# A nanobody against a bacterial Mrr domain protein

The target is a bacterial type IV restriction endonuclease Mrr domain-containing protein, or possibly one domain of it: MGKGLEFQINQHNKRIRKELHKRLHAMDATEFEQFVGHRLLADLGFEDIEVTKRCKDGGIDVRGTLVVEEVIRIRMAVQVKKWKNNVGTETVQQVRGSLGTHEQGLIITTGDFSPRARAEAARPNAVPVALMNGEQLVAILADKQIGITRNSHDIFELVDADELADSSA

The starting nanobody is: EVQLVESGGGLVQPGGSLRLSCAASDYSISRLSVGWYRQAPGKGREFVAAITTEGITSYADSVKGRFTISRDNSKNTVYLQMNSLRAEDTAVYYCAASPEEYDYKIYWGQGTQVTVSS

The two are predicted to dock like this:
Amino acid sequence: MGKGLEFQINQHNKRIRKELHKRLHAMDATEFEQFVGHRLLADLGFEDIEVTKRCKDGGIDVRGTLVVEEVIRIRMAVQVKKWKNNVGTETVQQVRGSLGTHEQGLIITTGDFSPRARAEAARPNAVPVALMNGEQLVAILADKQIGITRNSHDIFELVDADELADSSA
Amino acid sequence: EVQLVESGGGLVQPGGSLRLSCAASDYSISRLSVGWYRQAPGKGREFVAAITTEGITSYADSVKGRFTISRDNSKNTVYLQMNSLRAEDTAVYYCAASPEEYDYKIYWGQGTQVTVSS
């Protein structure tokens, strides 16, 4: 594949991902929570999804059961943040403190996580809290073609002239 | 105001090693949680590794076992030792830091290029 063409495609896709990211930031906060619960998480294999009323459940916005290979069922408590600022350690600790019996935590943000928050989420001897930042969120949406359409095109390249002349290949 | 300068990037063959450095100025690194992030062409910025003021580390799954983050407070520097490098590790690597007392603010370095290619 030509290096110039691949570069242009990568730059275009980067721009499209940035535009999707901006659209997510612009969504109403309540609509964003519904979108995450009923479009994103459902498509990721969550069942029994419940989008909770605002501020009623210790900061948890969505609950559901993640089902893996039809065998493993994990109760999940999800906090959703639609903001440009970074998620800090306090949010990770609040989610962990709000988990019910046998629940695992997930934080989804349109922004990012501080280095300290990421280390806190993975702290040994504490319940893990999974983290999804805005870049990962946009990548998953693009892969699932939610808000983005994927197109494929053939790229033709010539073989060397010597290969064409060599009919024994 | 925290200022970060990355160094140690370069061109390396697959399977090779590099050590990135992130030096802080105008702030003691002993009071910073520091992370490394990377951005490949056409991709979004991706988390790589982080280390807290207490030395607790976290790694992205894609680099576990190959990369090691460490801190040397006496040199006001955080390191990322990258071993068994692969083509997909090619990216601009950024150092990012957040003060312990207000970690919603992230200070970014300028980035250093790492290229893994034959």

The site centres on the target's helical stretch from Pro115 to Ala122, flanked by the loop residues Phe113, Ser114 and Arg123. Nearby, a loop carrying Asn86 and Gly88 leads into another helix at Thr89. Both chains are numbered sequentially, without an antibody numbering scheme.

Nothing here is measured: every structure and every effect on binding is a prediction. Each round makes one replacement in the working design, the best binder so far.

## CDR3 beside Ser114 and Pro115

Binder Ser98 grazes the target's Ser114, Pro115 and Arg116. Does Ser98Asp retain, exceed or fall short of the starting design's binding?

Prediction: It roughly retains it, and Ser98 stays. The aspartate hydrogen-bonds to the Arg116 backbone, but binder Asp103 and Tyr104 lose backbone hydrogen bonds to Ser114 and Asn86. Gain and loss may cancel.

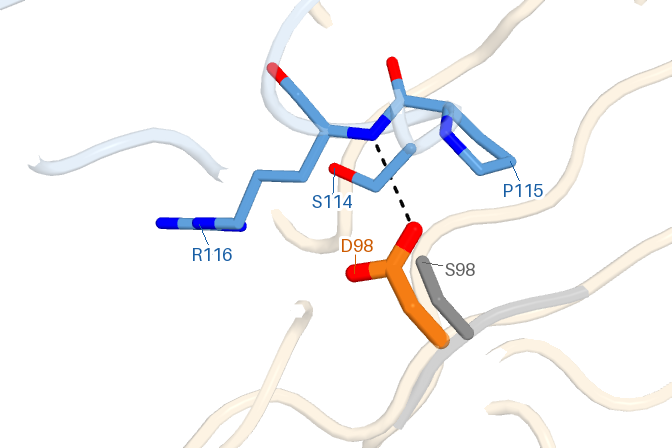
Ser98Asp beside Ser114, Pro115 and Arg116, with the old side chain in gray, the new one in orange and target residues in blue. These views use one predicted model apiece and draw its polar contacts as dashes; the text goes by what most predictions agree on, which may be fewer bonds.

Binder Ile106 rests against the target's Asn86, Ser114 and Pro115. Where does Ile106Met land relative to the working design?

Prediction: Above it, and Met106 is carried forward. Methionine keeps Asn86 and Pro115 but leaves Ser114, and binder Tyr104 loses its hydrogen bond to Asn86. The contacts do not explain the gain, though a flexible, unbranched chain may settle more easily here.

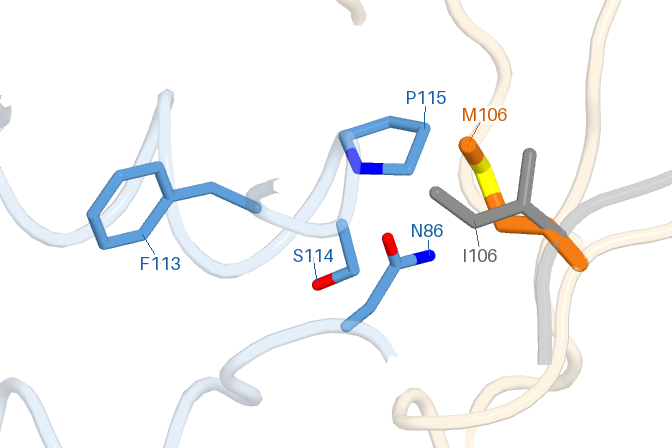
Ile106Met with target Asn86, Phe113, Ser114 and Pro115.

## CDR2 and CDR3 around Arg116 and Thr89

Binder Thr52, in CDR2, lies against the target's Arg116. Does Thr52Tyr favour binding or disfavour it?

Prediction: It strongly disfavours it, and Thr52 stays. No reliable complex emerges, probably because the ring needs more room than the target helix leaves.

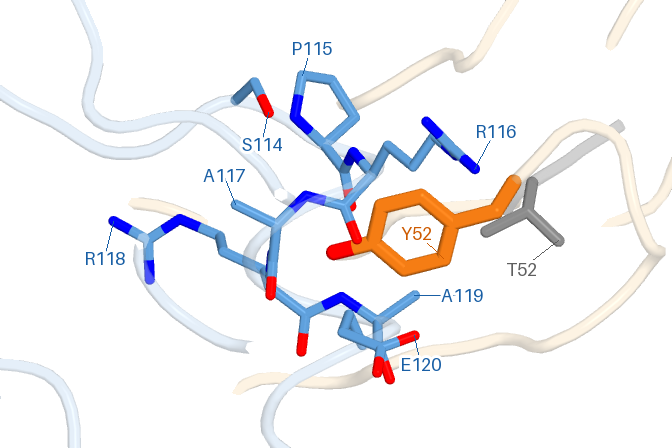
Thr52Tyr laid onto the earlier design's pose, beside target residues Ser114 to Glu120.

Binder Asp103 sits against the target's Gly88 and Ser114, and hydrogen-bonds to Ser114 and to both the side chain and backbone of Thr89. What does Asp103Tyr do to binding?

Prediction: Decline, and a steep one, so Asp103 stays. The binder's placement becomes uncertain. A bulky ring presumably cannot reproduce the bonds of a compact carboxylate.

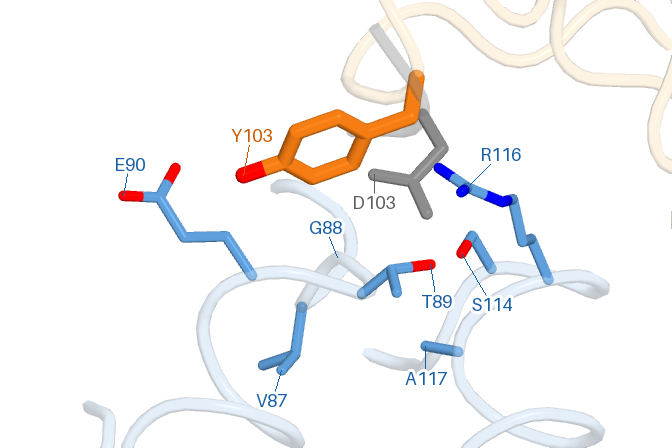
Asp103Tyr laid onto the earlier design's pose, near target Gly88, Thr89, Ser114 and Arg116.

Binder Ile56, in CDR2, only brushes the target's Ala119 and Arg123. Does Ile56Ser retain, exceed or fall short of the working design's binding?

Prediction: It more or less retains it, and Ile56 stays. Serine keeps only a faint contact with Ala119. The isoleucine seems to contribute little at this stage, so shrinking it costs little.

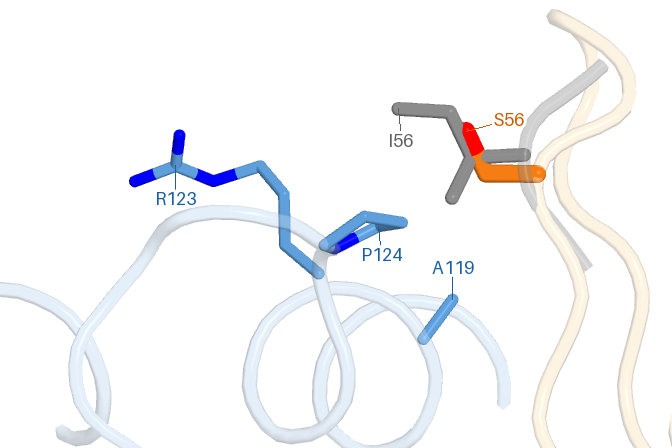
Ile56Ser with target Ala119, Arg123 and Pro124.

Where does Asp103His, which replaces the binder's hydrogen-bonding partner for target Thr89 and Ser114, land relative to the working design?

Prediction: Far below it, and it is dropped. Histidine still touches Gly88 and forms a hydrogen bond to Glu90, while the backbone of binder Arg45 gains one to Glu135. The bonds to Thr89 and Ser114 are gone, and the new ones apparently cannot make up for them.

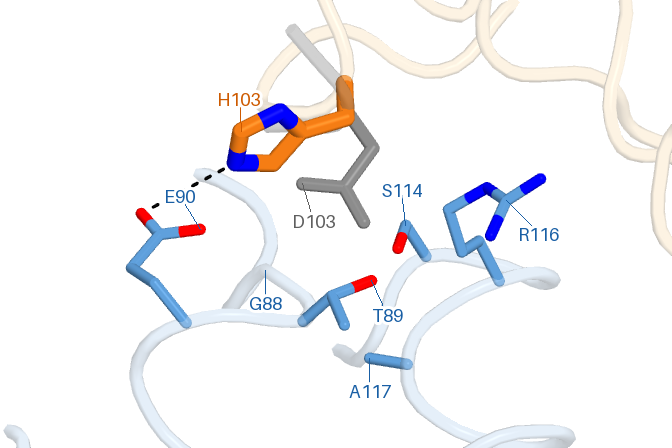
Asp103His with target Gly88, Thr89, Glu90 and Ser114.

Serine offers a small hydroxyl in place of the binder carboxylate that bridges target Thr89 and Ser114. Does Asp103Ser favour binding or disfavour it?

Prediction: It heavily disfavours it, leaving no dependable pose, and is discarded. Serine is shorter and uncharged, and likely cannot span both partners. Excess bulk is therefore unlikely to be the only hazard here.

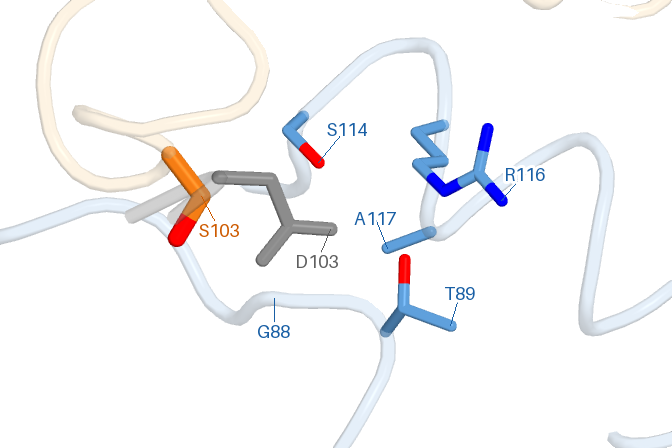
Asp103Ser with target Gly88, Thr89, Ser114 and Arg116.

## CDR1 and CDR3 on the Ser114 to Arg116 stretch

Binder Ser33, in CDR1, lies against the target's Arg116. What verdict describes the effect of Ser33Val on binding?

Prediction: Decline, by a wide margin, and Ser33 stays. The complex cannot be placed with confidence. Valine adds a branch and removes a hydroxyl, and either change might be unwelcome so close to the arginine.

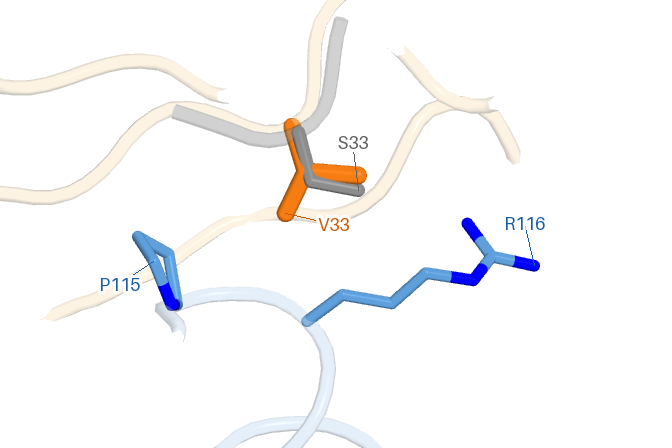
Ser33Val beside target Pro115 and Arg116.

Binder Met106 touches the target's Asn86 and Pro115. Does Met106Phe retain, exceed or fall short of the working design's binding?

Prediction: It falls far short, and Met106 stays. Phenylalanine touches both residues and Ser114 as well, so the contacts alone do not account for the drop. A rigid ring may fit less comfortably than methionine or isoleucine.

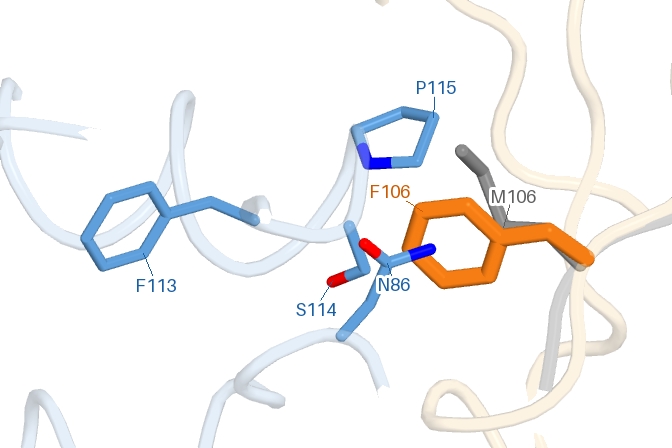
Met106Phe with target Asn86, Phe113, Ser114 and Pro115.

Asparagine has nearly the shape of binder Asp103, which nestles against target Gly88 and bonds to Thr89 and Ser114. Where does Asp103Asn land?

Prediction: Far below the working design, with no trustworthy pose, so Asp103 stays. Asparagine removes the charge and turns one acceptor oxygen into a donor group. This suggests that the carboxylate itself matters, plausibly because Thr89 begins a helix, where exposed backbone NH groups welcome a negative charge.

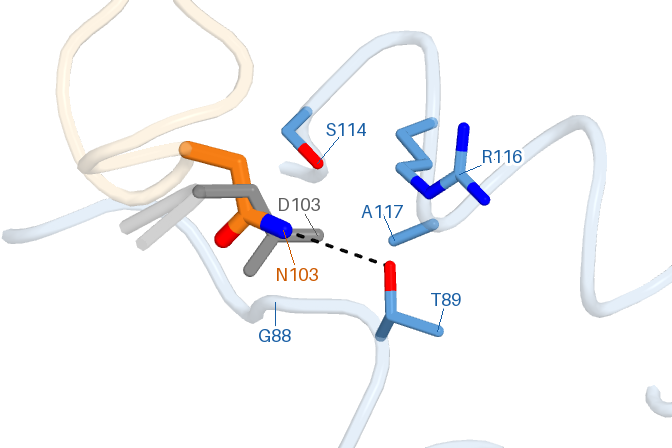
Asp103Asn with target Gly88, Thr89, Ser114 and Arg116.

## CDR2 and CDR3 along the Pro115 helix

Binder Ser58, in CDR2, rests on the target's Ala119. Does Ser58Ala favour binding or disfavour it?

Prediction: It favours it, and Ala58 joins the working design. The contact with Ala119 is unchanged. A methyl group probably suits this small nonpolar patch better than a hydroxyl that must shed water without gaining a partner on the target.

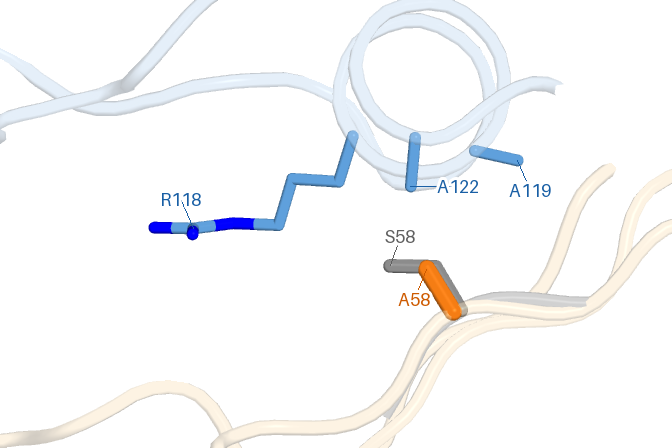
Ser58Ala with target Arg118, Ala119 and Ala122.

With Met106 and Ala58 in place, binder Ser98 lightly touches the target's Asn86, Ser114 and Pro115. What does Ser98Asp do in this setting?

Prediction: Decline, so Ser98 stays. The aspartate meets Ser114 and hydrogen-bonds to it, but binder Glu100 loses a salt bridge to Arg116, and binder Tyr104 loses a backbone bond to Asn86. As before, one new bond comes with losses elsewhere in CDR3, and this time the trade appears unfavourable.

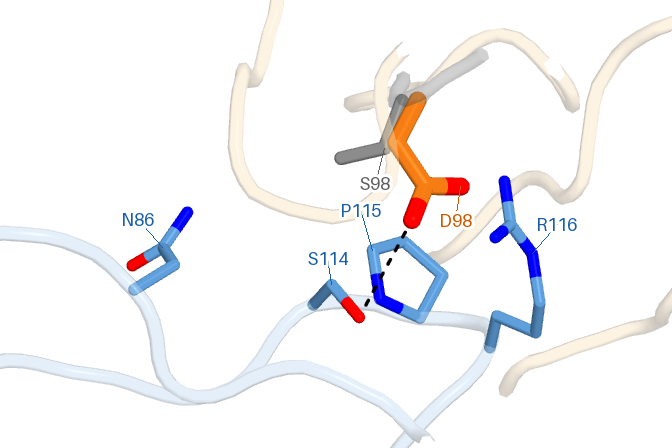
Ser98Asp with target Asn86, Ser114, Pro115 and Arg116.

Ser98Lys puts a long, positive side chain where the binder's serine skims target Asn86, Ser114 and Pro115. Does it retain, exceed or fall short of the working design's binding?

Prediction: It falls far short and is set aside. No convincing complex forms. Lysine may be too long for the space, and its charge would lie near the target's Arg116.

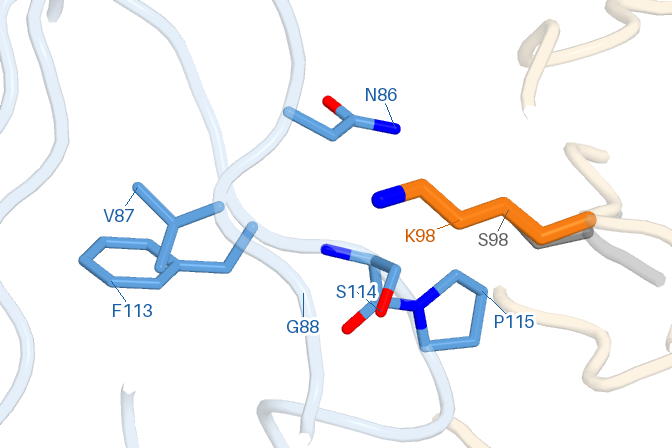
Ser98Lys laid onto the earlier design's pose, near target Asn86, Gly88, Ser114 and Pro115.

Binder Ala50, in CDR2, sits against the target's Pro115. Where does Ala50Trp land relative to the working design?

Prediction: Far below it, without a credible pose, and Ala50 stays. Tryptophan often stacks well on proline, but a methyl group already reaches Pro115, so there is probably no room for it.

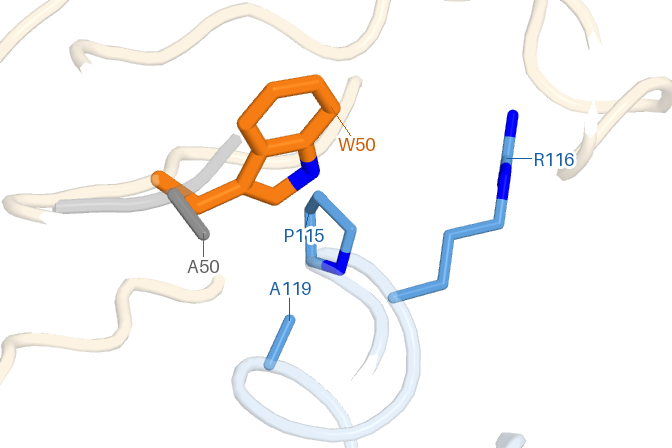
Ala50Trp with target Pro115, Arg116 and Ala119.

Binder Thr52 still leans on the target's Arg116. Does Thr52Ser favour binding or disfavour it?

Prediction: It favours it, and Ser52 is carried forward. Serine only skims Ala119, while binder Ile56 now presses on Ala119 and Arg123, and binder Ala58 on Arg118. Binder Tyr37 and Tyr104 lose hydrogen bonds to the backbones of Phe113 and Asn86, and binder Glu54 loses a salt bridge to Arg116. Removing a methyl may let CDR2 settle closer to the helix, which fits the poor showing of tyrosine here.

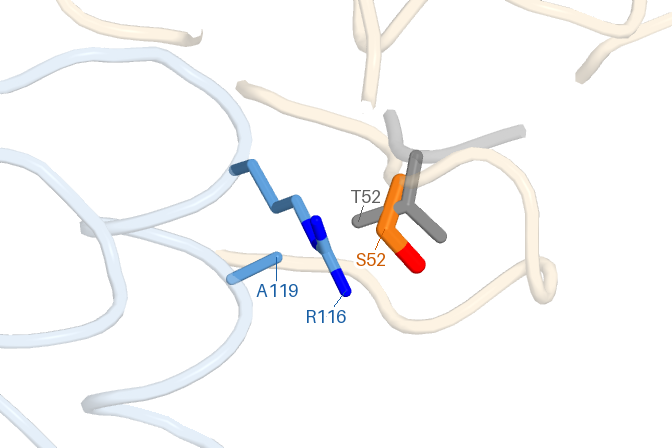
Thr52Ser with target Arg116 and Ala119.

## Around Thr89, Pro115 and Arg118

Binder Asp103 now touches the target's Gly88, Ser114 and Arg116, keeping its bonds to Thr89 and Ser114. What verdict sums up Asp103Pro for binding?

Prediction: Decline, and a severe one, so Asp103 stays. No reliable pose is found. Like every other substitute tried here, proline lacks the carboxylate, and it may also distort the loop.

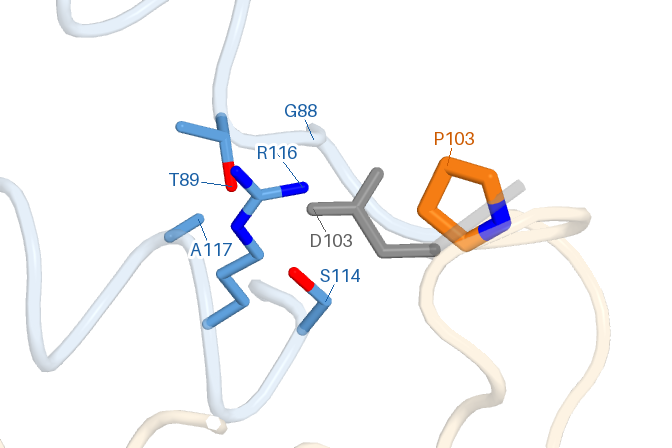
Asp103Pro laid onto the earlier design's pose, near target Gly88, Thr89, Ser114 and Arg116.

Binder Gly35, in CDR1, makes only slight contact with the target's Pro115. Does Gly35Asp retain, exceed or fall short of the working design's binding?

Prediction: It falls far short, with no well-defined complex, and Gly35 stays. Glycine probably leaves room for the proline, whereas aspartate would push a charge against its nonpolar ring.

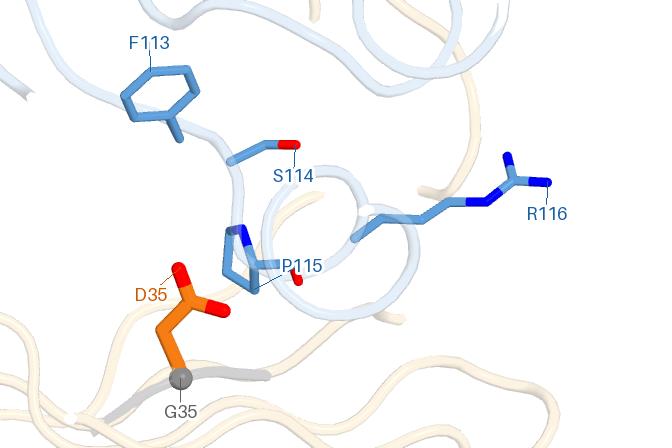
Gly35Asp laid onto the earlier design's pose, beside target residues Phe113 to Arg116.

Binder Ala58 now rests against the target's Arg118. Where does Ala58Phe land relative to the working design?

Prediction: Far below it, and Ala58 stays. The binder has no dependable placement. Since alanine improves on serine here, the likely trouble is the ring's size rather than its nonpolar character.

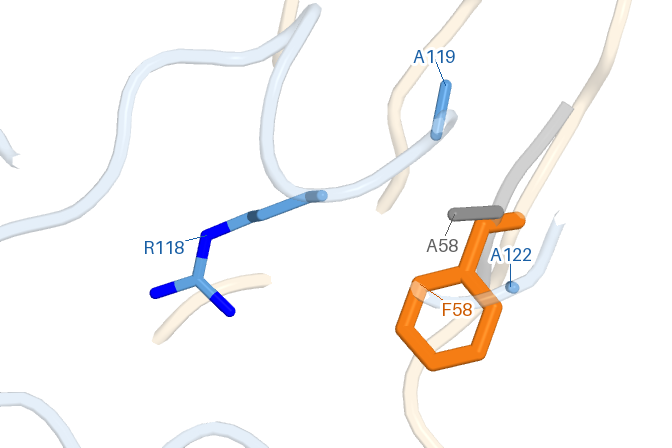
Ala58Phe with target Arg118, Ala119 and Ala122.

## What this target wants

The best design overall carries Ile106Met, Ser58Ala and Thr52Ser. It has a confidently modelled interface and is predicted to bind far better than the start.

Its sequence is: EVQLVESGGGLVQPGGSLRLSCAASDYSISRLSVGWYRQAPGKGREFVAAISTEGITAYADSVKGRFTISRDNSKNTVYLQMNSLRAEDTAVYYCAASPEEYDYKMYWGQGTQVTVSS

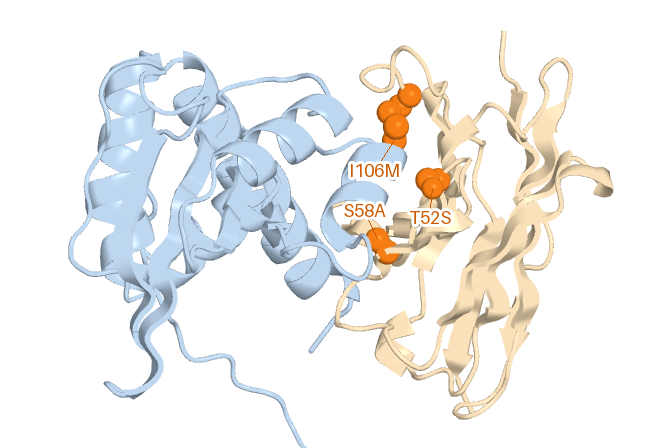
The final complex, with the target in pale blue, the binder in pale orange and the side chains that differ from the start as orange spheres.

The predictions favour an aspartate at binder position 103, bonded to target Thr89 and Ser114; even asparagine does far worse. At binder position 106 they prefer a flexible methionine against target Asn86 and Pro115.

Facing the target's Pro115 helix, they favour small side chains on the binder: Ser33, Gly35, Ala50, Ser52, Ala58 and Ser98. Around these, binder Phe47 meets Arg118, Glu54 forms a salt bridge with Arg123, and the Glu100 backbone bonds to Arg116, though none of the three is tested by replacement. Binder Ile56 ends up against Ala119 and Arg123, and its tolerance of serine is seen only before that contact tightens.

The predictions argue against aromatic rings at binder positions 50, 52, 58, 103 and 106, valine at 33, and added charge at 35 or 98. On this surface, a close fit around the aspartate anchor appears to count for more than extra bulk or an additional hydrogen bond.